Biochemist: The site on small ribosomal subunit protein bS6 is mostly strand, with greasy side chains lying among charges of both signs. How does a nanobody cover the hydrophobic parts without stranding a charge?

The target sequence: MRTYELTTIFKMSDEEFSKGKEFVSAELEKAGATIKSQEDKGIREFAYPIKKEKRGRYLYLETELNPAKVIDLERAFLLSDSVLKFLFVKKES

The starting nanobody: QVQLVESGGGLVQVGGSLRLSCVVSGSISSLGLIGWYRQAPGKRREMVADIFADGIIAYAGSVKGRFTISRDNAKKTSYLQMNNVKPEDTGVYYCRLLSSGSYWGQGTQVTVSS

Predicted structure:
């Protein structure tokens, strides 16, 4: 188990943000991860549209998970229409 | 290890331009997300712009259209071009690297004078 910083970006409507957040939480739980914290970083404006979205809502998470599960999570997030962008970064102790 | 060094800060007149640089050095296999943040006296550090390795770029609404973030992966460098600066742009500008770890630079002061 290691601590990861996970940056996620969702579509900006409250409905789409909630859907995306629930999807990410469900996938993390399925992988046996523990969400230590999460923070809504608000709306950012893209230089160029992503999946036809001009803006996105950032959610920052700190999570403990088995490093072996990261690739499966990345695959799930890549296939999701709810997640515009994500990045896992291993946190230094 | 890994170090981030900002440069290019200084005094600039309202409406003027300034270009900041952030050079990443040390042992790192790849660059992931590079971000620029700023902190005005007595205020929280806030995101200004970020750029992902695949070229996705986002800005805080207060700087969109005035600031441009870029990166040169070969030089391990990010640039923040600040145009049409305003007094509220005054602060210490930090770069941050999210890759195989999370790293911050020491900051560079930008002061906008009228």
């Amino acid at each position: 188990m290691r601590t990861y910083e996970l940056t996620t970006i969702f579509k900006m409507s409250d409905e789409e943000f909630s859907k995306g957040k629930e999807f990410v939480s469900a996938e993390l739980e399925k992988a046996g991860a523990t969400i230590k914290s999460q923070e809504d970083k608000g709306i950012r404006e893209f230089a160029y549209p992503i999946k036809k979205e001009k803006r996105g809502r950032y959610l920052y998470l700190e999570t403990e998970l088995n490093p072996a599960k990261v690739i499966d999570l990345e695959r799930a997030f890549l296939l999701s229409d709810s997640v515009l962008k994500f990045l896992f970064v291993k946190k230094e102790s | 290890q890994v170090q981030l060094v900002e440069s290019g800060g200084g005094l600039v007149q309202v409406g003027g331009s300034l270009r900041l640089s952030c050079v990443v050095s040390g042992s790192i296999s790849s660059l992931g997300l590079i971000g620029w943040y700023r902190q005005a006296p007595g205020k929280r550090r806030e995101m200004v712009a970020d750029i992902f390795a695949d070229g996705i770029i986002a800005y805080a609404g207060s700087v969109k259209g005035r600031f441009t973030i870029s990166r040169d992966n070969a030089k391990k460098t990010s640039y923040l071009q600040m145009n049409n600066v305003k007094p509220e742009d005054t602060g210490v500008y930090y770069c941050r690297l999210l890759s195989s770890g999370s790293y911050w630079g020491q900051g560079t002061q930008v002061t906008v004078s009228s």

Structural biologist: That is the problem for every swap. The structures and all verdicts on binding here are calculated, not measured. Numbering runs sequentially along each chain, without an antibody scheme.

At the start, the binder's CDR2 lies along the target's E45 to A47, with backbone hydrogen bonds from binder I57 and Y59. Binder F52 and L33 cover target I9 and L87, respectively. Salt bridges join binder D54 to target K85, binder K64 to target E45, and binder R96 to target E5.

Biochemist: Take the binder mutant with A58→F in CDR2, and L98→I and S99→E in CDR3.

Structural biologist: It comes out far behind the starting design in the prediction. A58 rests on the target's F46, while L98 and S99 only graze the region around its V89. The mutant has no reliable placement. A phenyl ring may crowd position 58, but the three swaps can't be separated.

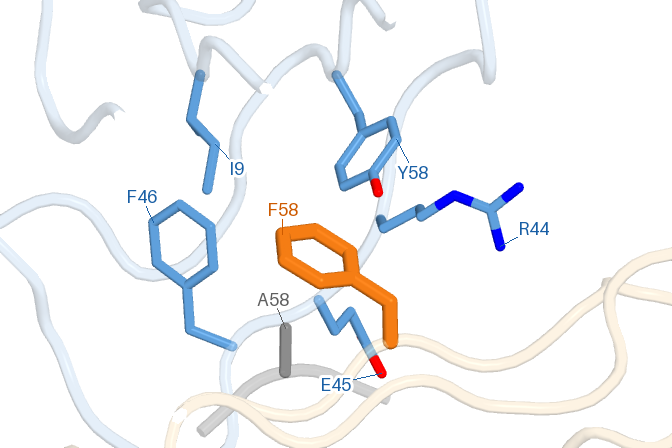
A58→F near target R44, F46 and Y58, with the old side chain gray, the new one orange and target residues blue. Each close-up shows one of several predicted models, with close polar atoms joined by dashes; the text follows the consensus of the predictions, so the two can differ.

Biochemist: What about A58→V alone?

Structural biologist: The prediction puts it level with the start, which stays the current lead. Valine keeps the contact with target F46 and also reaches target R44 and Y58. There seems to be room for a small branched side chain, but no reward for it.

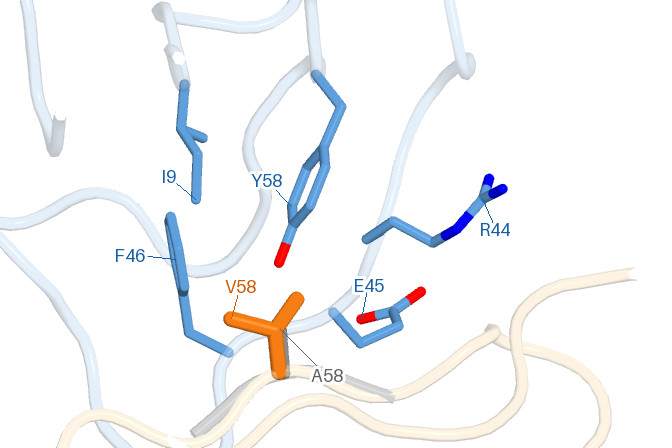
A58→V with target R44, F46 and Y58.

Biochemist: And I56→L and Y59→L in CDR2, together with L98→K?

Structural biologist: This mutant comes out ahead in the prediction and becomes the current lead, with all three swaps. L56 keeps isoleucine's contacts with target I50 and K85 and adds F46. Position 59 still bonds to target E45 through its backbone. Where L98 hardly met the target, lysine forms a salt bridge with its E5 and lies against its V89. A hydrocarbon stem with a charged tip plausibly suits that mixed patch, though this mutant alone can't assign the credit.

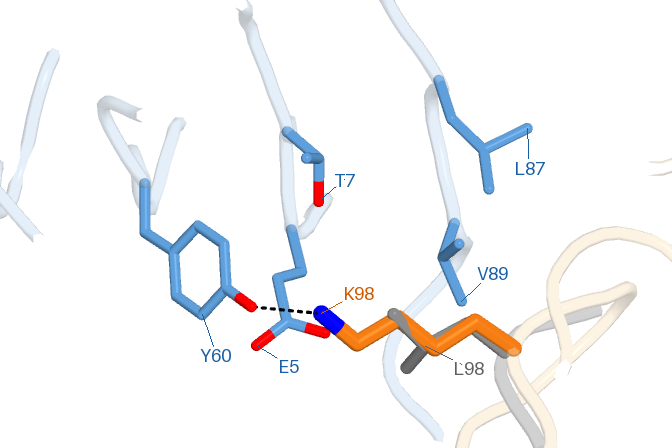
L98→K among target E5, T7, L87 and V89.

Biochemist: What does A58→G do?

Structural biologist: It falls far behind in the prediction. In the current lead, alanine's methyl group sits against target F46 and Y58; without it, no dependable binding mode emerges. Glycine probably costs both that packing and some backbone rigidity, right between the residues that hydrogen-bond to the target's main chain.

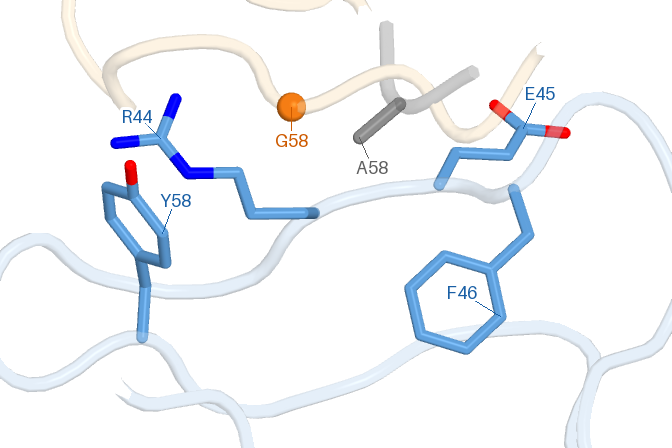
A58→G beside target F46 and Y58.

Biochemist: How about Y103→F, in CDR3?

Structural biologist: Neither ahead nor behind in the prediction, so the tyrosine stays. It only brushes target E92, and phenylalanine makes no lasting contact. The hydroxyl appears to contribute little.

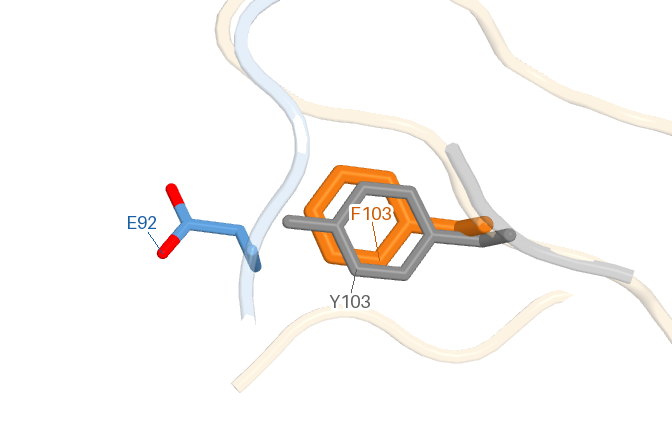
Y103→F near target E92.

Biochemist: Suppose position 98 goes back, K98→L.

Structural biologist: That comes out far behind in the prediction. Leucine still touches target V89 but can't pair with E5. Over in CDR2, binder D50 also loses its hydrogen bond to target Y58, and binder A58 its contact with target F46. This isolates lysine as important in the current lead, perhaps because it helps seat the whole nanobody.

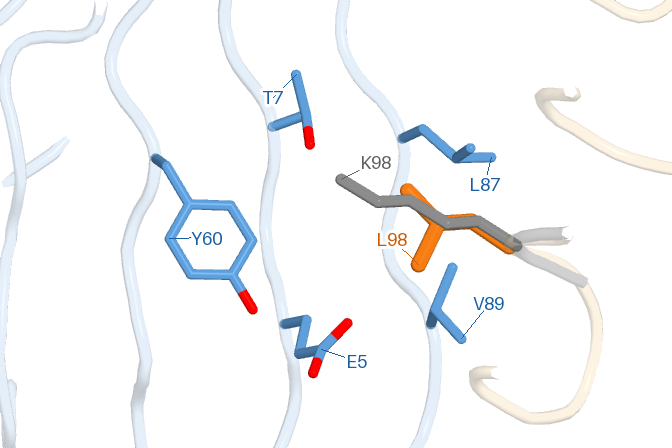
K98→L among target E5, T7, L87 and V89.

Biochemist: What happens with D50→Y, L56→V and I57→L, all in CDR2?

Structural biologist: Together they land far behind in the prediction, with no trustworthy complex to inspect. In the current lead, D50 hydrogen-bonds to target Y58, L56 covers target F46, I50 and K85, and I57 lies on target A47. Replacing a small acid with a bulky ring is the most drastic change chemically, but any of the three could contribute.

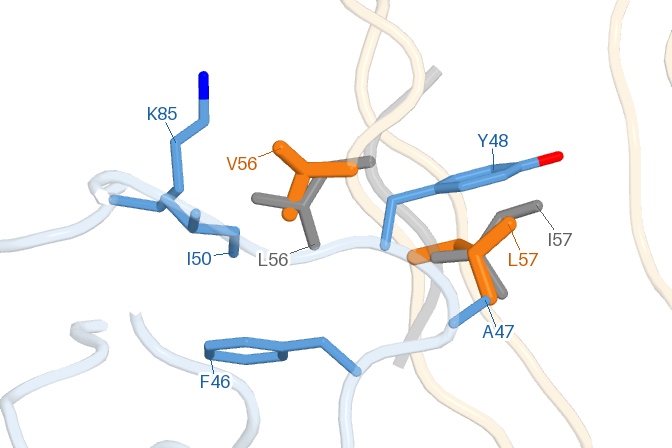
L56→V and I57→L near target F46, A47, I50 and K85.

Biochemist: And F52→I in CDR2, with G101→N and S102→A in CDR3?

Structural biologist: The prediction leaves this mutant far behind too. F52 spreads its ring over target I9 and K85, whereas the two CDR3 residues merely skim the target near V89. The mutant finds no convincing position. Isoleucine may be a poor substitute for a broad, flat ring, though that swap isn't isolated.

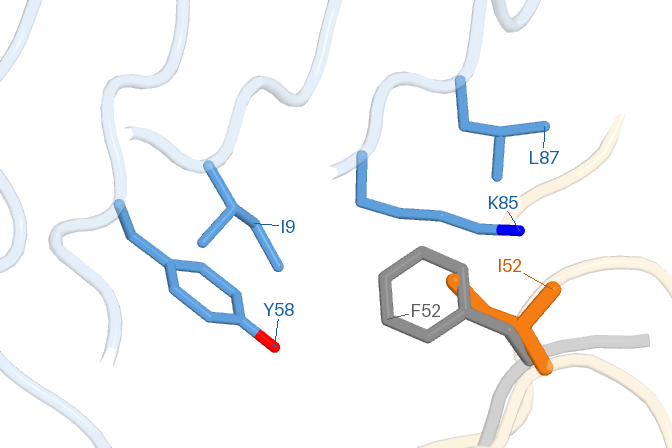
F52→I near target I9, K85 and L87, with the mutant overlaid on the earlier design's pose.

Biochemist: What about I57→R by itself?

Structural biologist: It comes out a long way behind in the prediction. Arginine keeps both the backbone bond and the packing with target A47. Binder D50 even gains a salt bridge to target R44, and binder G55 a backbone hydrogen bond to target Y48, while binder A58 loses touch with target Y58. Those contacts don't explain so large a drop. Isoleucine's β-branching may help hold this stretch extended.

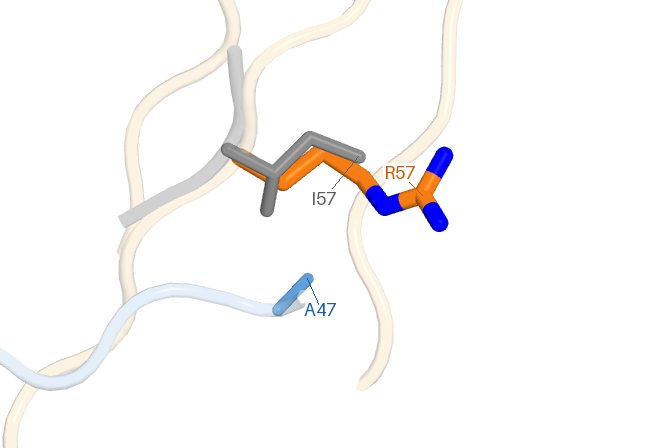
I57→R beside target A47.

Biochemist: How does L56→V fare when paired with L59→H?

Structural biologist: It draws level in the prediction, and the current lead stands. The shorter valine gives up target F46 but holds I50 and K85. Histidine keeps the bond to target E45, as tyrosine and leucine did, which makes sense for a main-chain interaction. It also suggests that valine wasn't the main trouble in the mutant containing D50→Y.

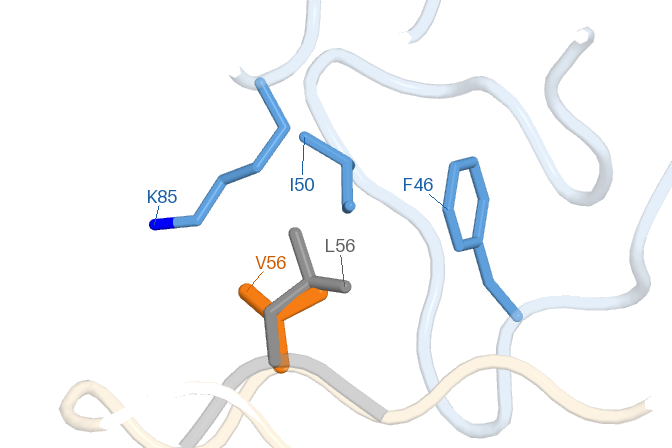
L56→V with target F46, I50 and K85.

Biochemist: What does G101→D do in CDR3?

Structural biologist: It comes out behind in the prediction. Glycine makes only glancing contact with target V89 and K90. Aspartate puts a negative charge close to target E92, and repulsion between the two acids is the likely cost.

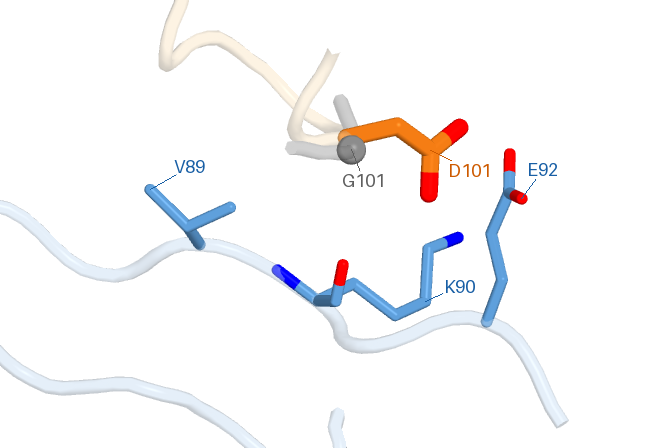
G101→D near target V89, K90 and E92.

Biochemist: And G101→Y with S102→A?

Structural biologist: In the prediction this pair comes out ahead, and both swaps enter the current lead. Y101 hydrogen-bonds to target R2 and lies against K90 and E92. Binder S100 gains a backbone-to-backbone bond with target K90, although binder L56 slips off target K85. A102, like the serine, hardly touches anything. A neutral ring can rest on the stems of charged residues without repelling them, so tyrosine is the likelier contributor, but the swaps arrive together.

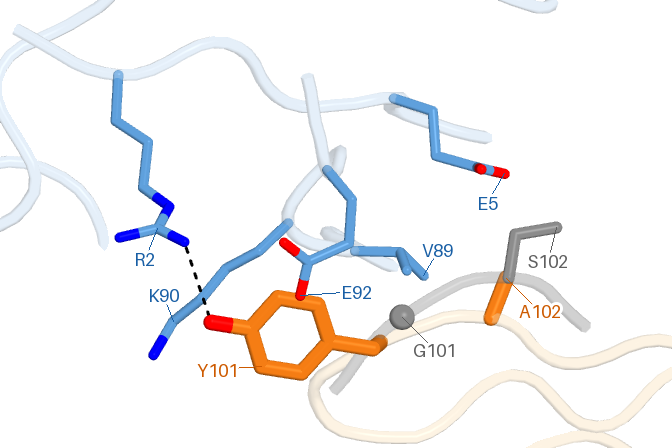
G101→Y and S102→A near target R2, V89, K90 and E92.

Biochemist: What about G55→M in CDR2?

Structural biologist: Far behind in the prediction, with no credible docked arrangement. G55 has no persistent target contact in the current lead, so lost contacts can't explain it. The loop may need a backbone bend that glycine adopts easily, or may have no room for a side chain.

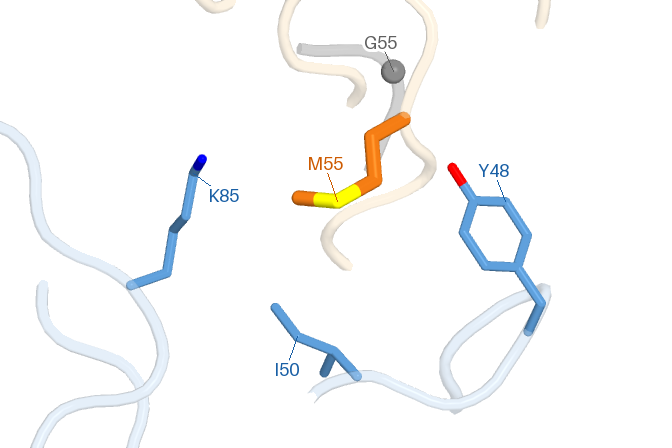
G55→M near target Y48, I50 and K85, with the mutant overlaid on the earlier design's pose.

Biochemist: And R96→L in CDR3?

Structural biologist: The prediction is essentially unchanged, and arginine is retained. Leucine makes no stable target contact, so the salt bridge to target E5 disappears, and binder K98 loses its own bridge to E5 as well. Those ion pairs seem dispensable here, perhaps because water competes for them. Lysine's value at 98 therefore probably goes beyond that bridge.

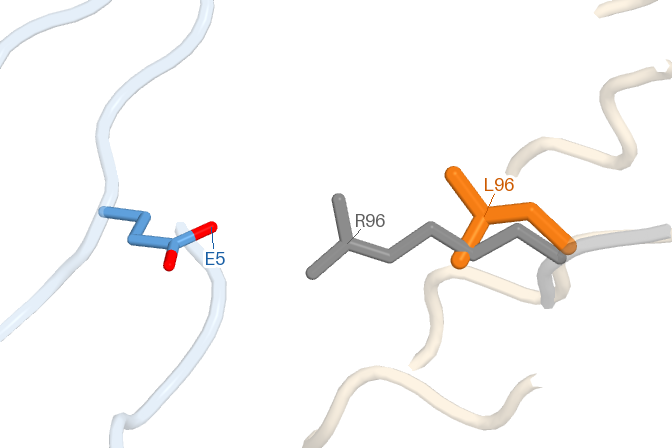
R96→L near target E5.

Biochemist: How does D50→N compare?

Structural biologist: It comes out far behind in the prediction. Aspartate hydrogen-bonds to target Y58, and with asparagine the binder has no well-defined placement. The two are nearly the same size, so the charge probably matters: a carboxylate accepts a hydrogen bond from tyrosine more strongly than an amide does.

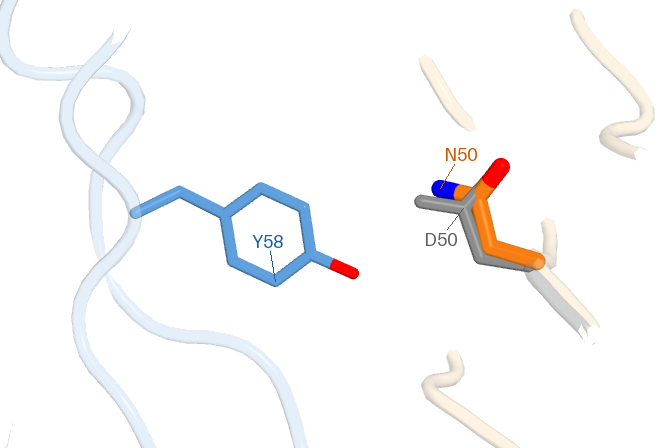
D50→N beside target Y58, with the mutant overlaid on the earlier design's pose.

Biochemist: What of I57→M together with S99→L?

Structural biologist: The prediction places them far behind. Methionine preserves the backbone bond and packing with target A47 and adds Y48. Leucine, like the serine, just grazes target F88 and V89. The contacts offer no explanation. Methionine, like arginine, lacks a β-branch, which fits a preference for isoleucine at 57, but S99→L could share the blame.

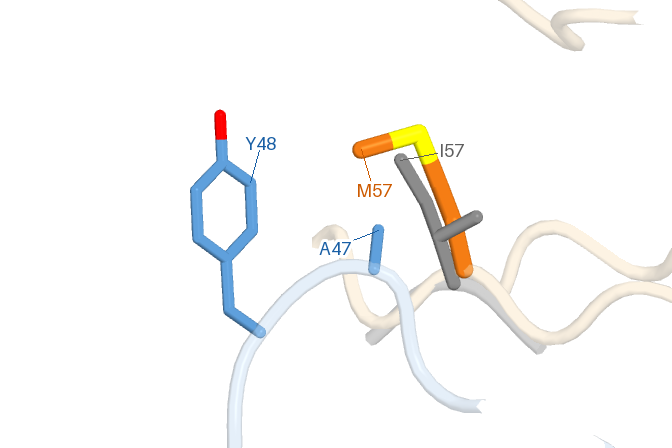
I57→M beside target A47 and Y48.

Biochemist: And D54→W, A58→F and Y101→R in one mutant?

Structural biologist: This combination ends up far behind in the prediction and can't be placed with confidence. It removes the acid that pairs with target K85, puts a large ring where a methyl meets target F46 and Y58, and replaces the tyrosine bonded to target R2 with a like charge. Each is a plausible liability, and none is isolated.

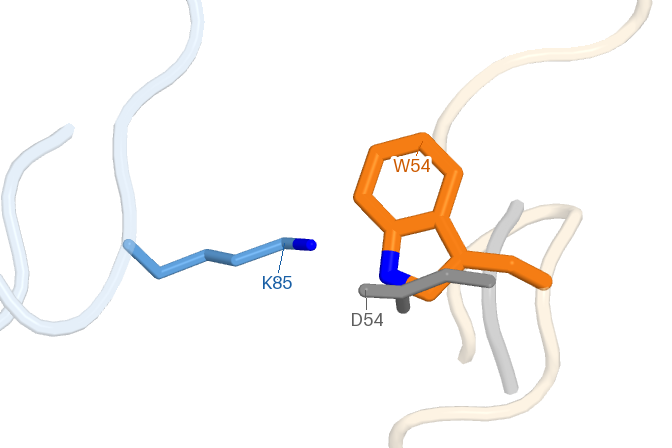
D54→W near target K85, with the mutant overlaid on the earlier design's pose.

Biochemist: What does G32→K do, in CDR1?

Structural biologist: It comes out ahead in the prediction and becomes the current lead. Glycine has no regular contact, whereas lysine lies against target L87, which binder L33 also covers. Binder L56 regains target K85 too. No salt bridge appears for the new lysine, so its hydrocarbon stem probably supplies the benefit.

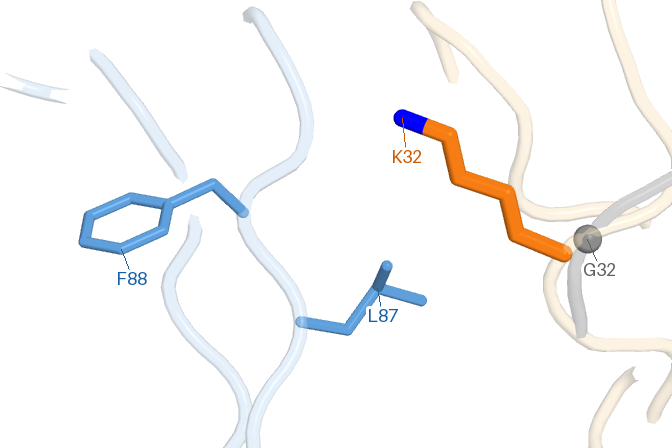
G32→K beside target L87 and F88.

Biochemist: Which design is best overall?

Structural biologist: That one. It carries G32→K, I56→L, Y59→L, L98→K, G101→Y and S102→A, and comes out far ahead of the start in the prediction, with a confidently modelled interface.

Its sequence: QVQLVESGGGLVQVGGSLRLSCVVSGSISSLKLIGWYRQAPGKRREMVADIFADGLIALAGSVKGRFTISRDNAKKTSYLQMNNVKPEDTGVYYCRLKSSYAYWGQGTQVTVSS

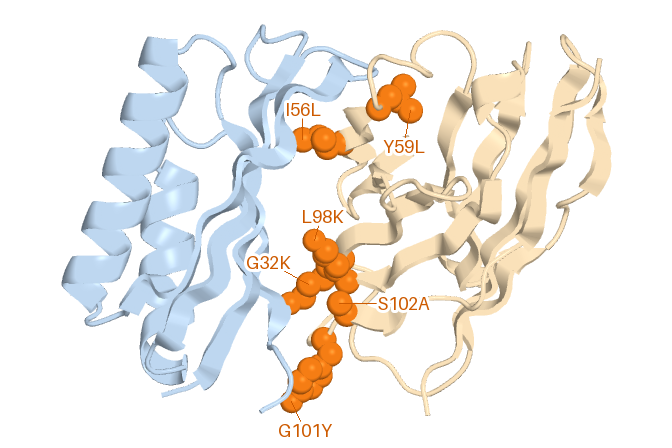
The whole final complex, with the target pale blue, the binder pale orange and side chains that differ from the start as orange spheres.

Biochemist: So what does this target want from a binder?

Structural biologist: The predictions favor a closely fitted CDR2, with backbone bonds from binder 57 and 59 to target A47 and E45. They favor aspartate at binder 50 for target Y58, glycine at 55, isoleucine at 57, and alanine or valine at 58 against target F46. Binder 56 accepts several aliphatic residues, and 59 varied side chains. Binder F52 on target I9 and D54 on target K85 look worth keeping, though neither is changed alone.

Elsewhere they favor side chains that combine a nonpolar body with a polar tip. In the final model, binder K98 pairs with target E5, hydrogen-bonds to T7 and covers L87 and V89. Binder K32 adds cover on target L87, and binder Y101, which comes with A102, reaches target R2, K90 and E92.

On the binder, the predictions argue against leucine at 98, an acid at 101, asparagine at 50, methionine at 55, arginine at 57, and glycine or probably a large ring at 58. Extra contacts alone aren't enough: the favored side chains appear to complement this mixed surface while leaving CDR2's fit intact.